The target is a protein from Loigolactobacillus that contains a pyridoxamine 5'-phosphate oxidase N-terminal domain.

Target sequence: MSAKDKFDQIMQEATQVSIATLTVDGKAPDVRIVLFVYLPTTHQLLFMTGTNAPKVAQIAAHSAAAFTTQAVGNQNFARAKQAKVQKVTPTEAMKKAYSDKFPATAAYAAHSDFFTVDFDSVAVTADNQTETITF

The starting design is a 72-residue minibinder: MIRVRNEGGFFIIPIDDVENGELTRSLRFFVLQVLLDFDLDRDNIVRVSYDPRRKISTVTIRARPGSTLEQN

Predicted structure:
Amino acid sequence: MSAKDKFDQIMQEATQVSIATLTVDGKAPDVRIVLFVYLPTTHQLLFMTGTNAPKVAQIAAHSAAAFTTQAVGNQNFARAKQAKVQKVTPTEAMKKAYSDKFPATAAYAAHSDFFTVDFDSVAVTADNQTETITF
Amino acid sequence: MIRVRNEGGFFIIPIDDVENGELTRSLRFFVLQVLLDFDLDRDNIVRVSYDPRRKISTVTIRARPGSTLEQN
């Protein structure tokens, strides 16, 4: 399998990603797990969270981010050292992609903010090897 | 339909259409979504109860002080 095929498989299987952001004052990192879906046509992560969650204010202040997925299968995961997270008005396709992966969350989505995560490259760890993909 | 209620510092999640009190994988992700949104974990789940007559499981989560959840 190519590194891209391994990446796509990881991103389909994983449901959780640890995403790092900056505190509002920009002086410290903060990190937490979110549920996500991968959007393969635009090479983005999509996640939602409640409008009063602390990460919402952090992202509004600073778009700089990094992430690592949960490990799936035999310790396979994907990591971006540099990413950009932004609040978005979700398209119908984005809402569908999220609810297809997490159907029970659909009613909760009406009260949530949506965020995309953009990244130019990702390190894919699979089969005890790490390869970098550039988009 | 799943609705989240806020009652006196607790998030109350009644989940209907369950059999034998077991949550589907999709419903467990919904509970996980709520926990993650508020920086909570499994230790904040203080009760899981099942009403077999109504086929409703209720998950009770202790929220952090000052937490709010905007739900209908």

The site on the target spans strands and neighbouring helices. The strands present nonpolar I33, V34, L35 and M48, with hydrogen-bonding groups at T49 and G50. The helices contribute Y98, A104, T105, A107, Y108 and H111, and a loop adds F102. The starting binder meets this surface mainly with its first helix, through S26, F29, F30, L32, Q33, L36 and D37. All structures and changes in binding described here come from computation, not experiment.

The first candidate, Q33M, is a poorer predicted binder than the start. The binder's Q33 lies against target L35, M48 and Y108, and forms hydrogen bonds to Y98 and the backbone of M48. With methionine, the binder cannot be placed reliably. Methionine has similar reach but no amide, which suggests that filling the space is not enough. The starting design stays.

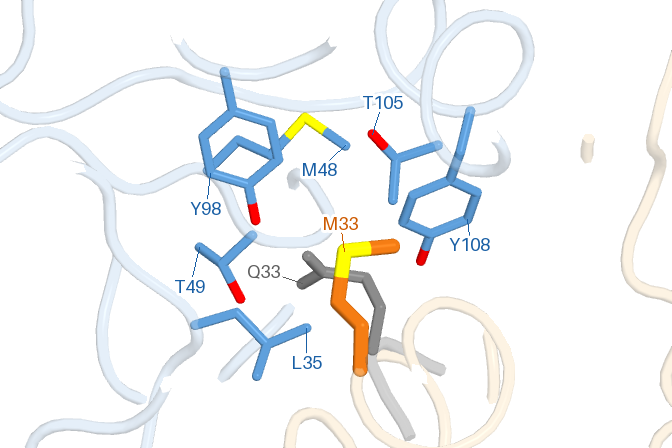
Q33M beside target L35, M48, Y98 and Y108, with the old side chain in gray, the new one in orange and target residues in blue. In every panel, a dashed line is a polar contact in that particular model; only those that persist from model to model count as bonds in the text.

L27E+F29L+R53D gives a better predicted binder and becomes the best design so far. On the binder's helix, leucine 29 keeps the phenylalanine's contacts with target T15 and F102 but gives up L35. Position 27 only grazes target A104 before and after, and loop position 53 has no lasting contact. Elsewhere, binder V4 reaches target Y108 and binder L32 reaches target Q16. The smaller leucine may let the helix settle differently, but no single edit can be credited.

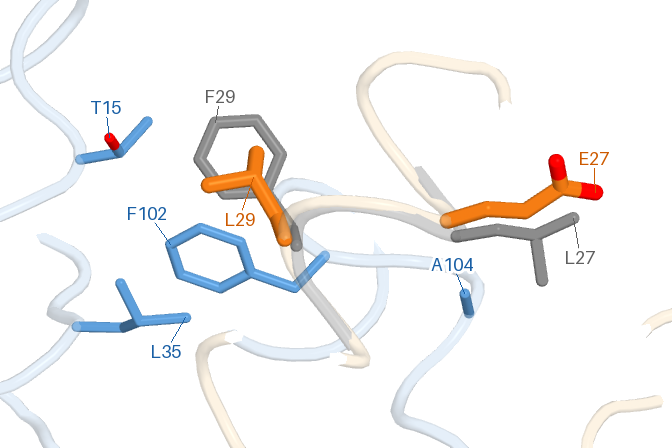
F29L and L27E with target T15, L35, F102 and A104.

Adding Q71M makes a better predicted binder, and the edit is carried forward. Glutamine at this loop position has no stable partner on the target, whereas methionine rests against A107, Y108 and H111. A flexible nonpolar side chain suits that patch of methyl group and rings, and covering it probably outweighs the loss of binder V4's contact with target Y108.

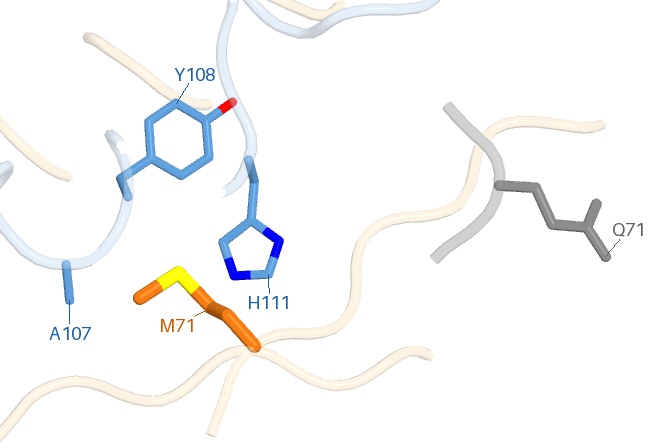
Q71M near target A107, Y108 and H111, with the old binder laid onto the new pose.

With V34I, on the binder's helix, the design is a better predicted binder, so isoleucine is kept. Valine only brushes target Y108, while isoleucine, one carbon larger, sits firmly against it. Binder L69 also picks up target H111. The extra carbon appears to close a small gap beside the tyrosine.

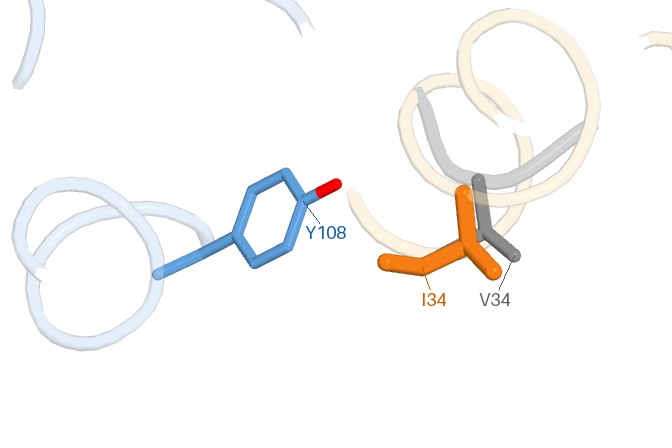
The binder's V34I next to target Y108.

D37N yields a far poorer predicted binder and is dropped. Binder D37 hydrogen-bonds from the helix to target T49, Y108 and the backbone of G50. Asparagine touches T49 and G50 but makes none of those bonds. Binder Q33, L69 and M71 also lose contact with target Y108, H111 and A107, respectively. Target K55 gains a salt bridge with binder D39 and a hydrogen bond to the backbone of binder L36, yet these do not compensate. Since the two side chains are nearly the same size, the likely cause is that an accepting oxygen becomes an NH2 donor where the target suits a carboxylate.

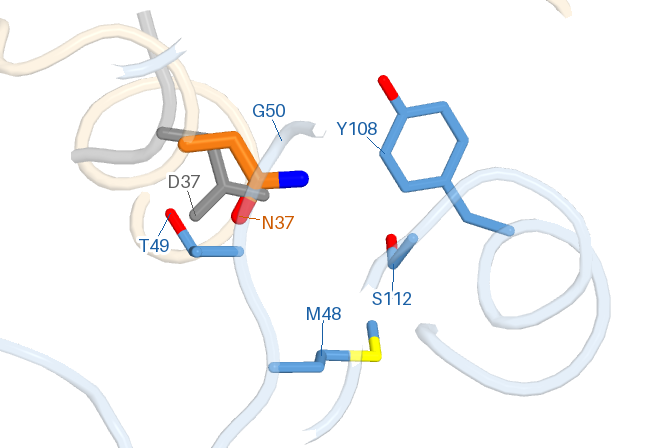
D37N among target T49, G50 and Y108.

The candidate Q33D is a much poorer predicted binder than the best design so far. Glutamine here contacts target L35, T105 and Y108 while bonding to Y98 and the M48 backbone; aspartate leaves no dependable model of the complex. It is shorter, charged and unable to donate a hydrogen bond. Taken with Q33M, this points to a need for both glutamine's length and its amide, and Q33 stays.

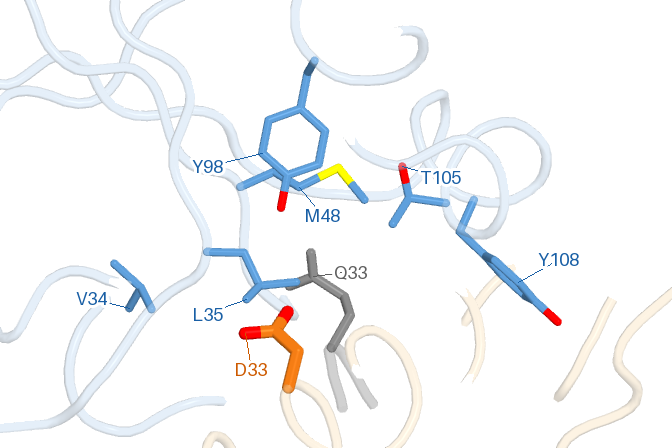
Q33D with target L35, M48, Y98, T105 and Y108.

I34Y produces a far poorer predicted binder, and isoleucine remains. Binder I34 fits against target Y108, but with tyrosine the binder's position becomes uncertain. Across valine, isoleucine and tyrosine, the simplest reading is that there is room for one more carbon but not for a ring with a hydroxyl.

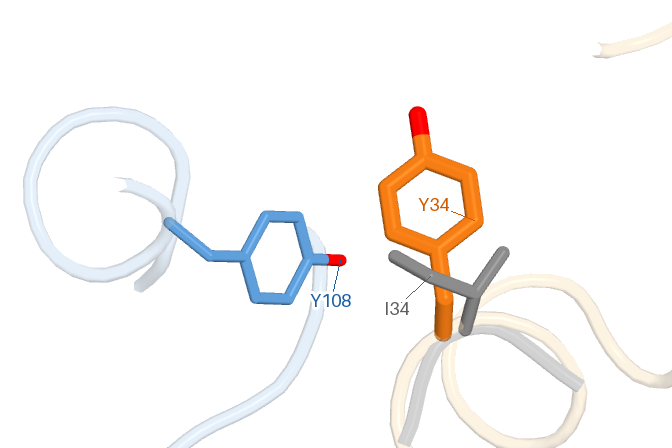
I34Y beside target Y108, with the variant laid onto the earlier design's pose.

Together, L29M+Q33K+D37H make a much poorer predicted binder, and none is kept. The edits replace the leucine touching target F102 and both residues that bond to target M48, T49, G50, Y98 and Y108. No trustworthy arrangement of the two proteins emerges. Earlier single edits make binder positions 33 and 37 the likely culprits, while the effect of L29M cannot be separated.

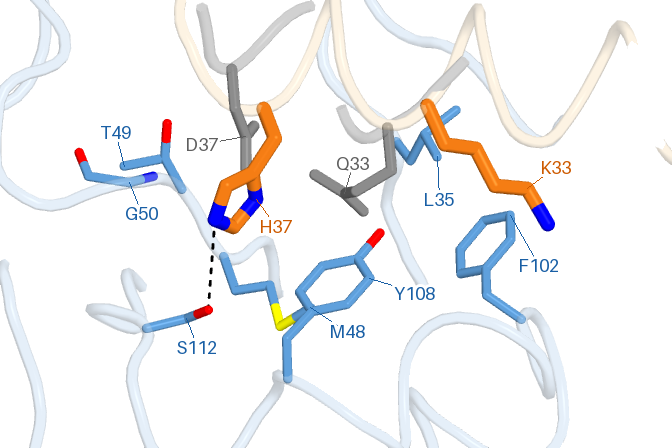
D37H and Q33K with target L35, M48, T49, G50 and Y108.

P14E+S57K is a better predicted binder and takes over as the best design so far. These positions lie in the binder's second and fourth strands, and neither holds a contact with the target before or after, so the contacts do not explain the gain. Proline generally suits strands poorly, and replacing it might steady the fold, but neither edit is tested alone.

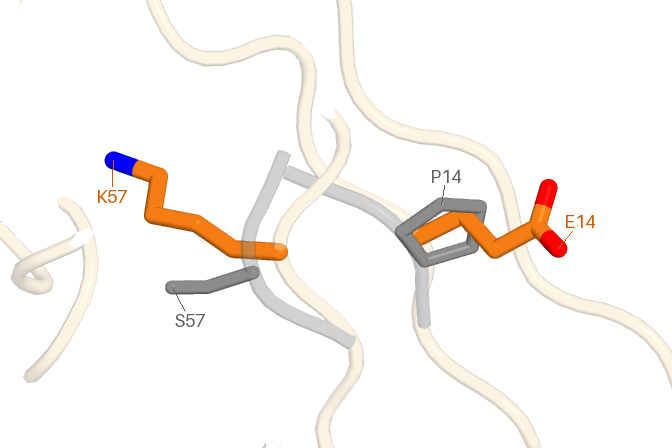
P14E and S57K on the binder, with no target residue close enough to draw.

A poorer predicted binder results from L29V, so leucine stays. Both side chains touch target F102, but with valine, binder I2 loses target A104 and binder L32 loses target Q16. Valine is shorter and branches next to the backbone, which is less favorable in a helix and may shift how the binder sits.

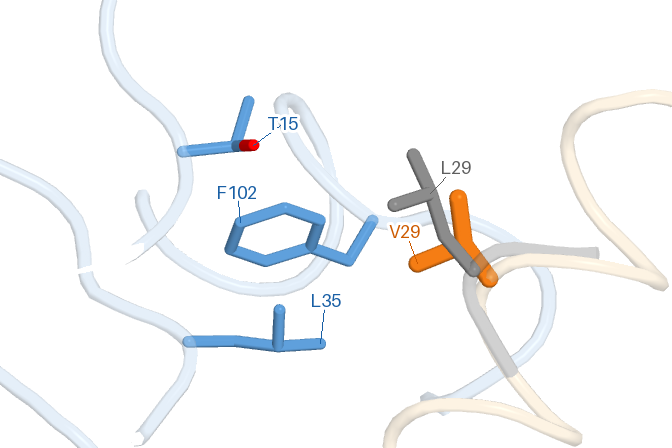
L29V near target T15, L35 and F102.

R47D+S67A leaves predicted binding about the same and is not adopted. Binder position 47, in the third strand, and position 67, in a loop, form no persistent target contact in either version, which may be why even a charge reversal makes little difference.

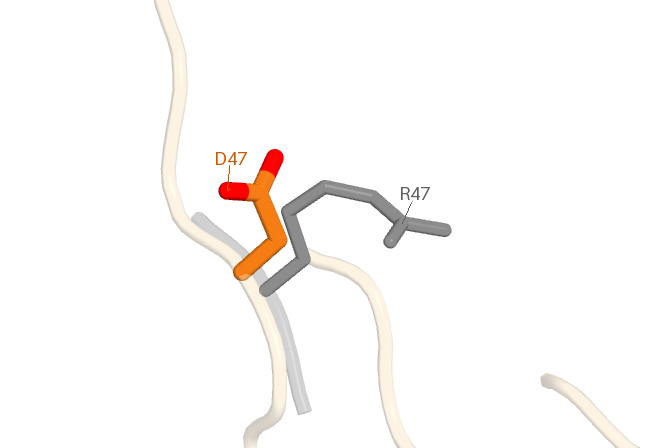
R47D on the binder, with no target residue near enough to show.

R42E is neither a clearly better nor a clearly poorer predicted binder. This loop position does not engage the target with either charge, and arginine is retained.

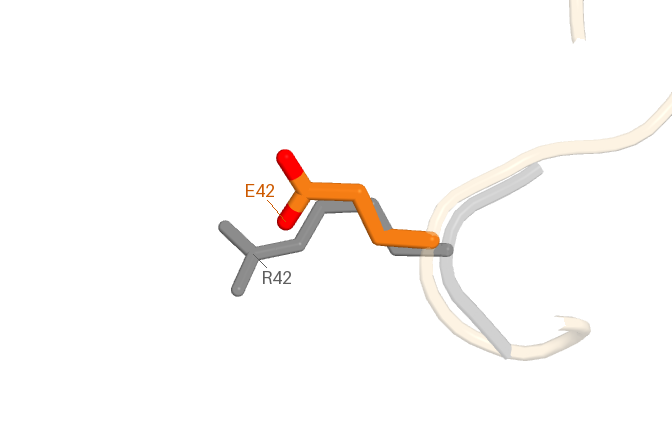
R42E, with no target residue within drawing distance.

Combined as R42E+S67A, the loop edits give about as good a predicted binder as the best design so far, which stands. Neither the old nor the new residues hold on to the target, and pairing them reveals no hidden benefit.

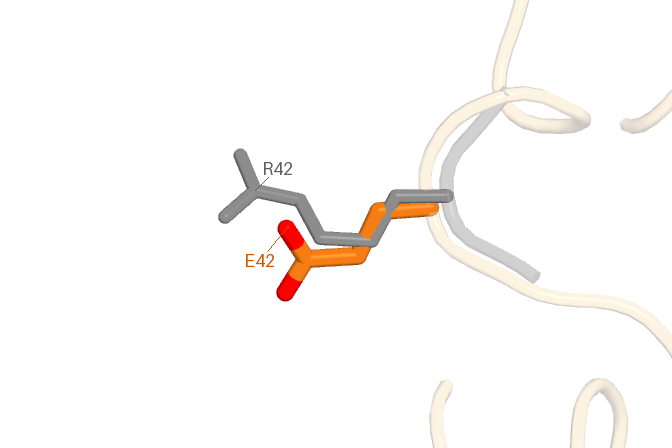
R42E in the R42E+S67A candidate, with no target residue close enough to appear.

F30Y+L69T is a far poorer predicted binder and is set aside. Binder F30 nestles against target A104, T105 and Y108, and binder L69 leans on Y108 from a loop. The edited binder has no reliable placement. Both edits put a hydroxyl into a nonpolar contact, where burial without a partner could be costly; either or both may be responsible.

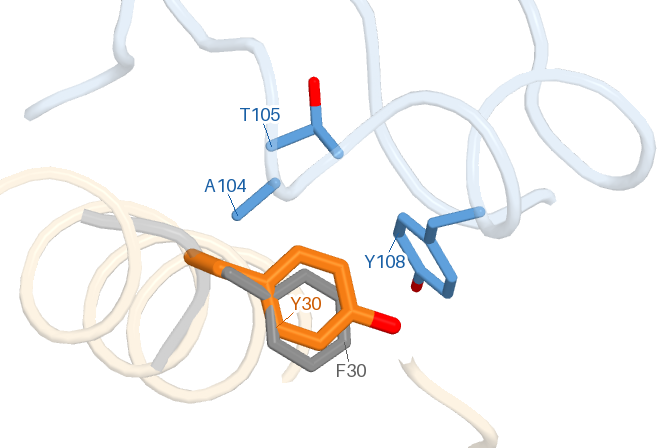
F30Y with target A104, T105 and Y108.

With S26M+E27Y+M71I, the design becomes a much poorer predicted binder, and the edits are discarded. Beforehand, binder S26 hydrogen-bonds to the backbone of target A104, E27 skims that residue, and M71 covers target A107, Y108 and H111. Afterwards the complex is too uncertain to read. Methionine lacks serine's hydroxyl, tyrosine adds bulk and isoleucine has less reach than methionine, so any of the three could contribute.

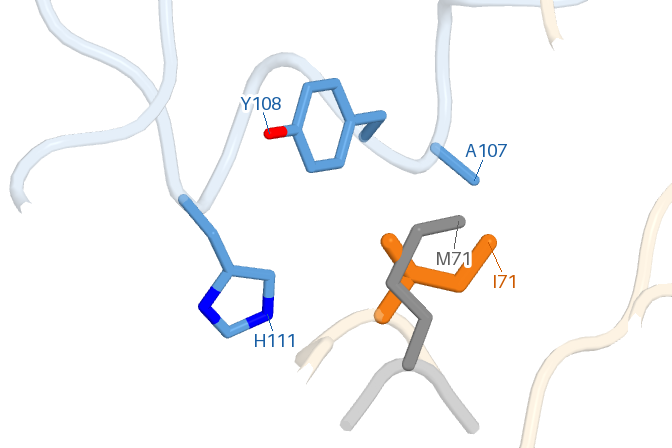
M71I beside target A107, Y108 and H111.

E27F alone gives a far poorer predicted binder, so glutamate stays. E27 makes only glancing contact with target A104, and phenylalanine finds no steady partner. Binder M71 loses target H111, while binder L29, D37 and E70 gain contacts with target T15, G50 and H111, respectively. These shifts do not readily explain so large a drop. An exposed ring may be unfavorable here, which would also fit the candidate containing E27Y.

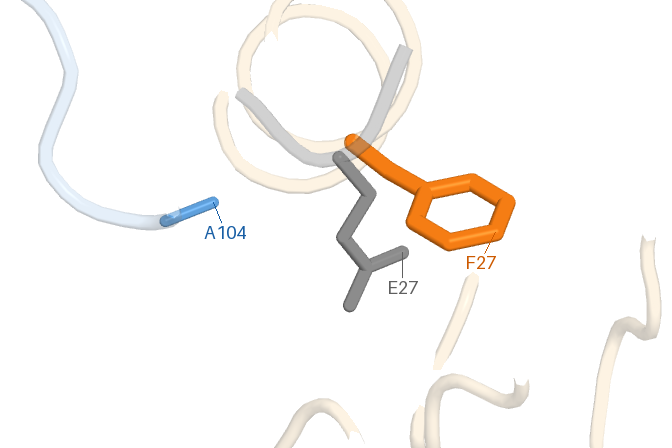
E27F near target A104.

The best design overall carries P14E+L27E+F29L+V34I+R53D+S57K+Q71M. It is a far better predicted binder than the start, and its interface is modelled with confidence.

Final sequence: MIRVRNEGGFFIIEIDDVENGELTRSERLFVLQILLDFDLDRDNIVRVSYDPDRKIKTVTIRARPGSTLEMN

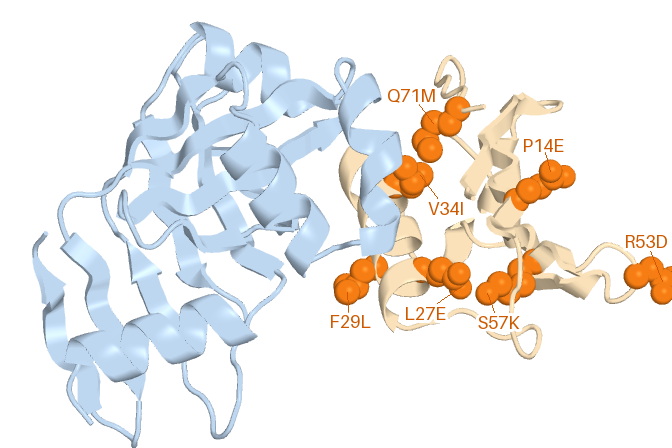
The whole final complex, with the target in pale blue, the binder in pale orange and side chains that differ from the start as orange spheres.

For this target, the predictions favor a helix that sets specific hydrogen bonds among nonpolar contacts. Binder position 33 calls for glutamine, bonding to target Y98 and the M48 backbone, and position 37 for aspartate, bonding to target T49, Y108 and the G50 backbone. Around target Y108, single edits support isoleucine at binder position 34 and methionine at 71, and leucine is preferred to valine at 29, facing target F102. The modelled interface also uses binder S26 for a hydrogen bond to target A104, binder F30 and L69 against target Y108, and binder L32 and L36 over the target's strands, though none of these is tested alone. The predictions argue against replacing binder Q33 or D37, even with similar residues, against aromatic rings at binder positions 27 and 34, and, less certainly, against adding hydroxyls at 30 and 69.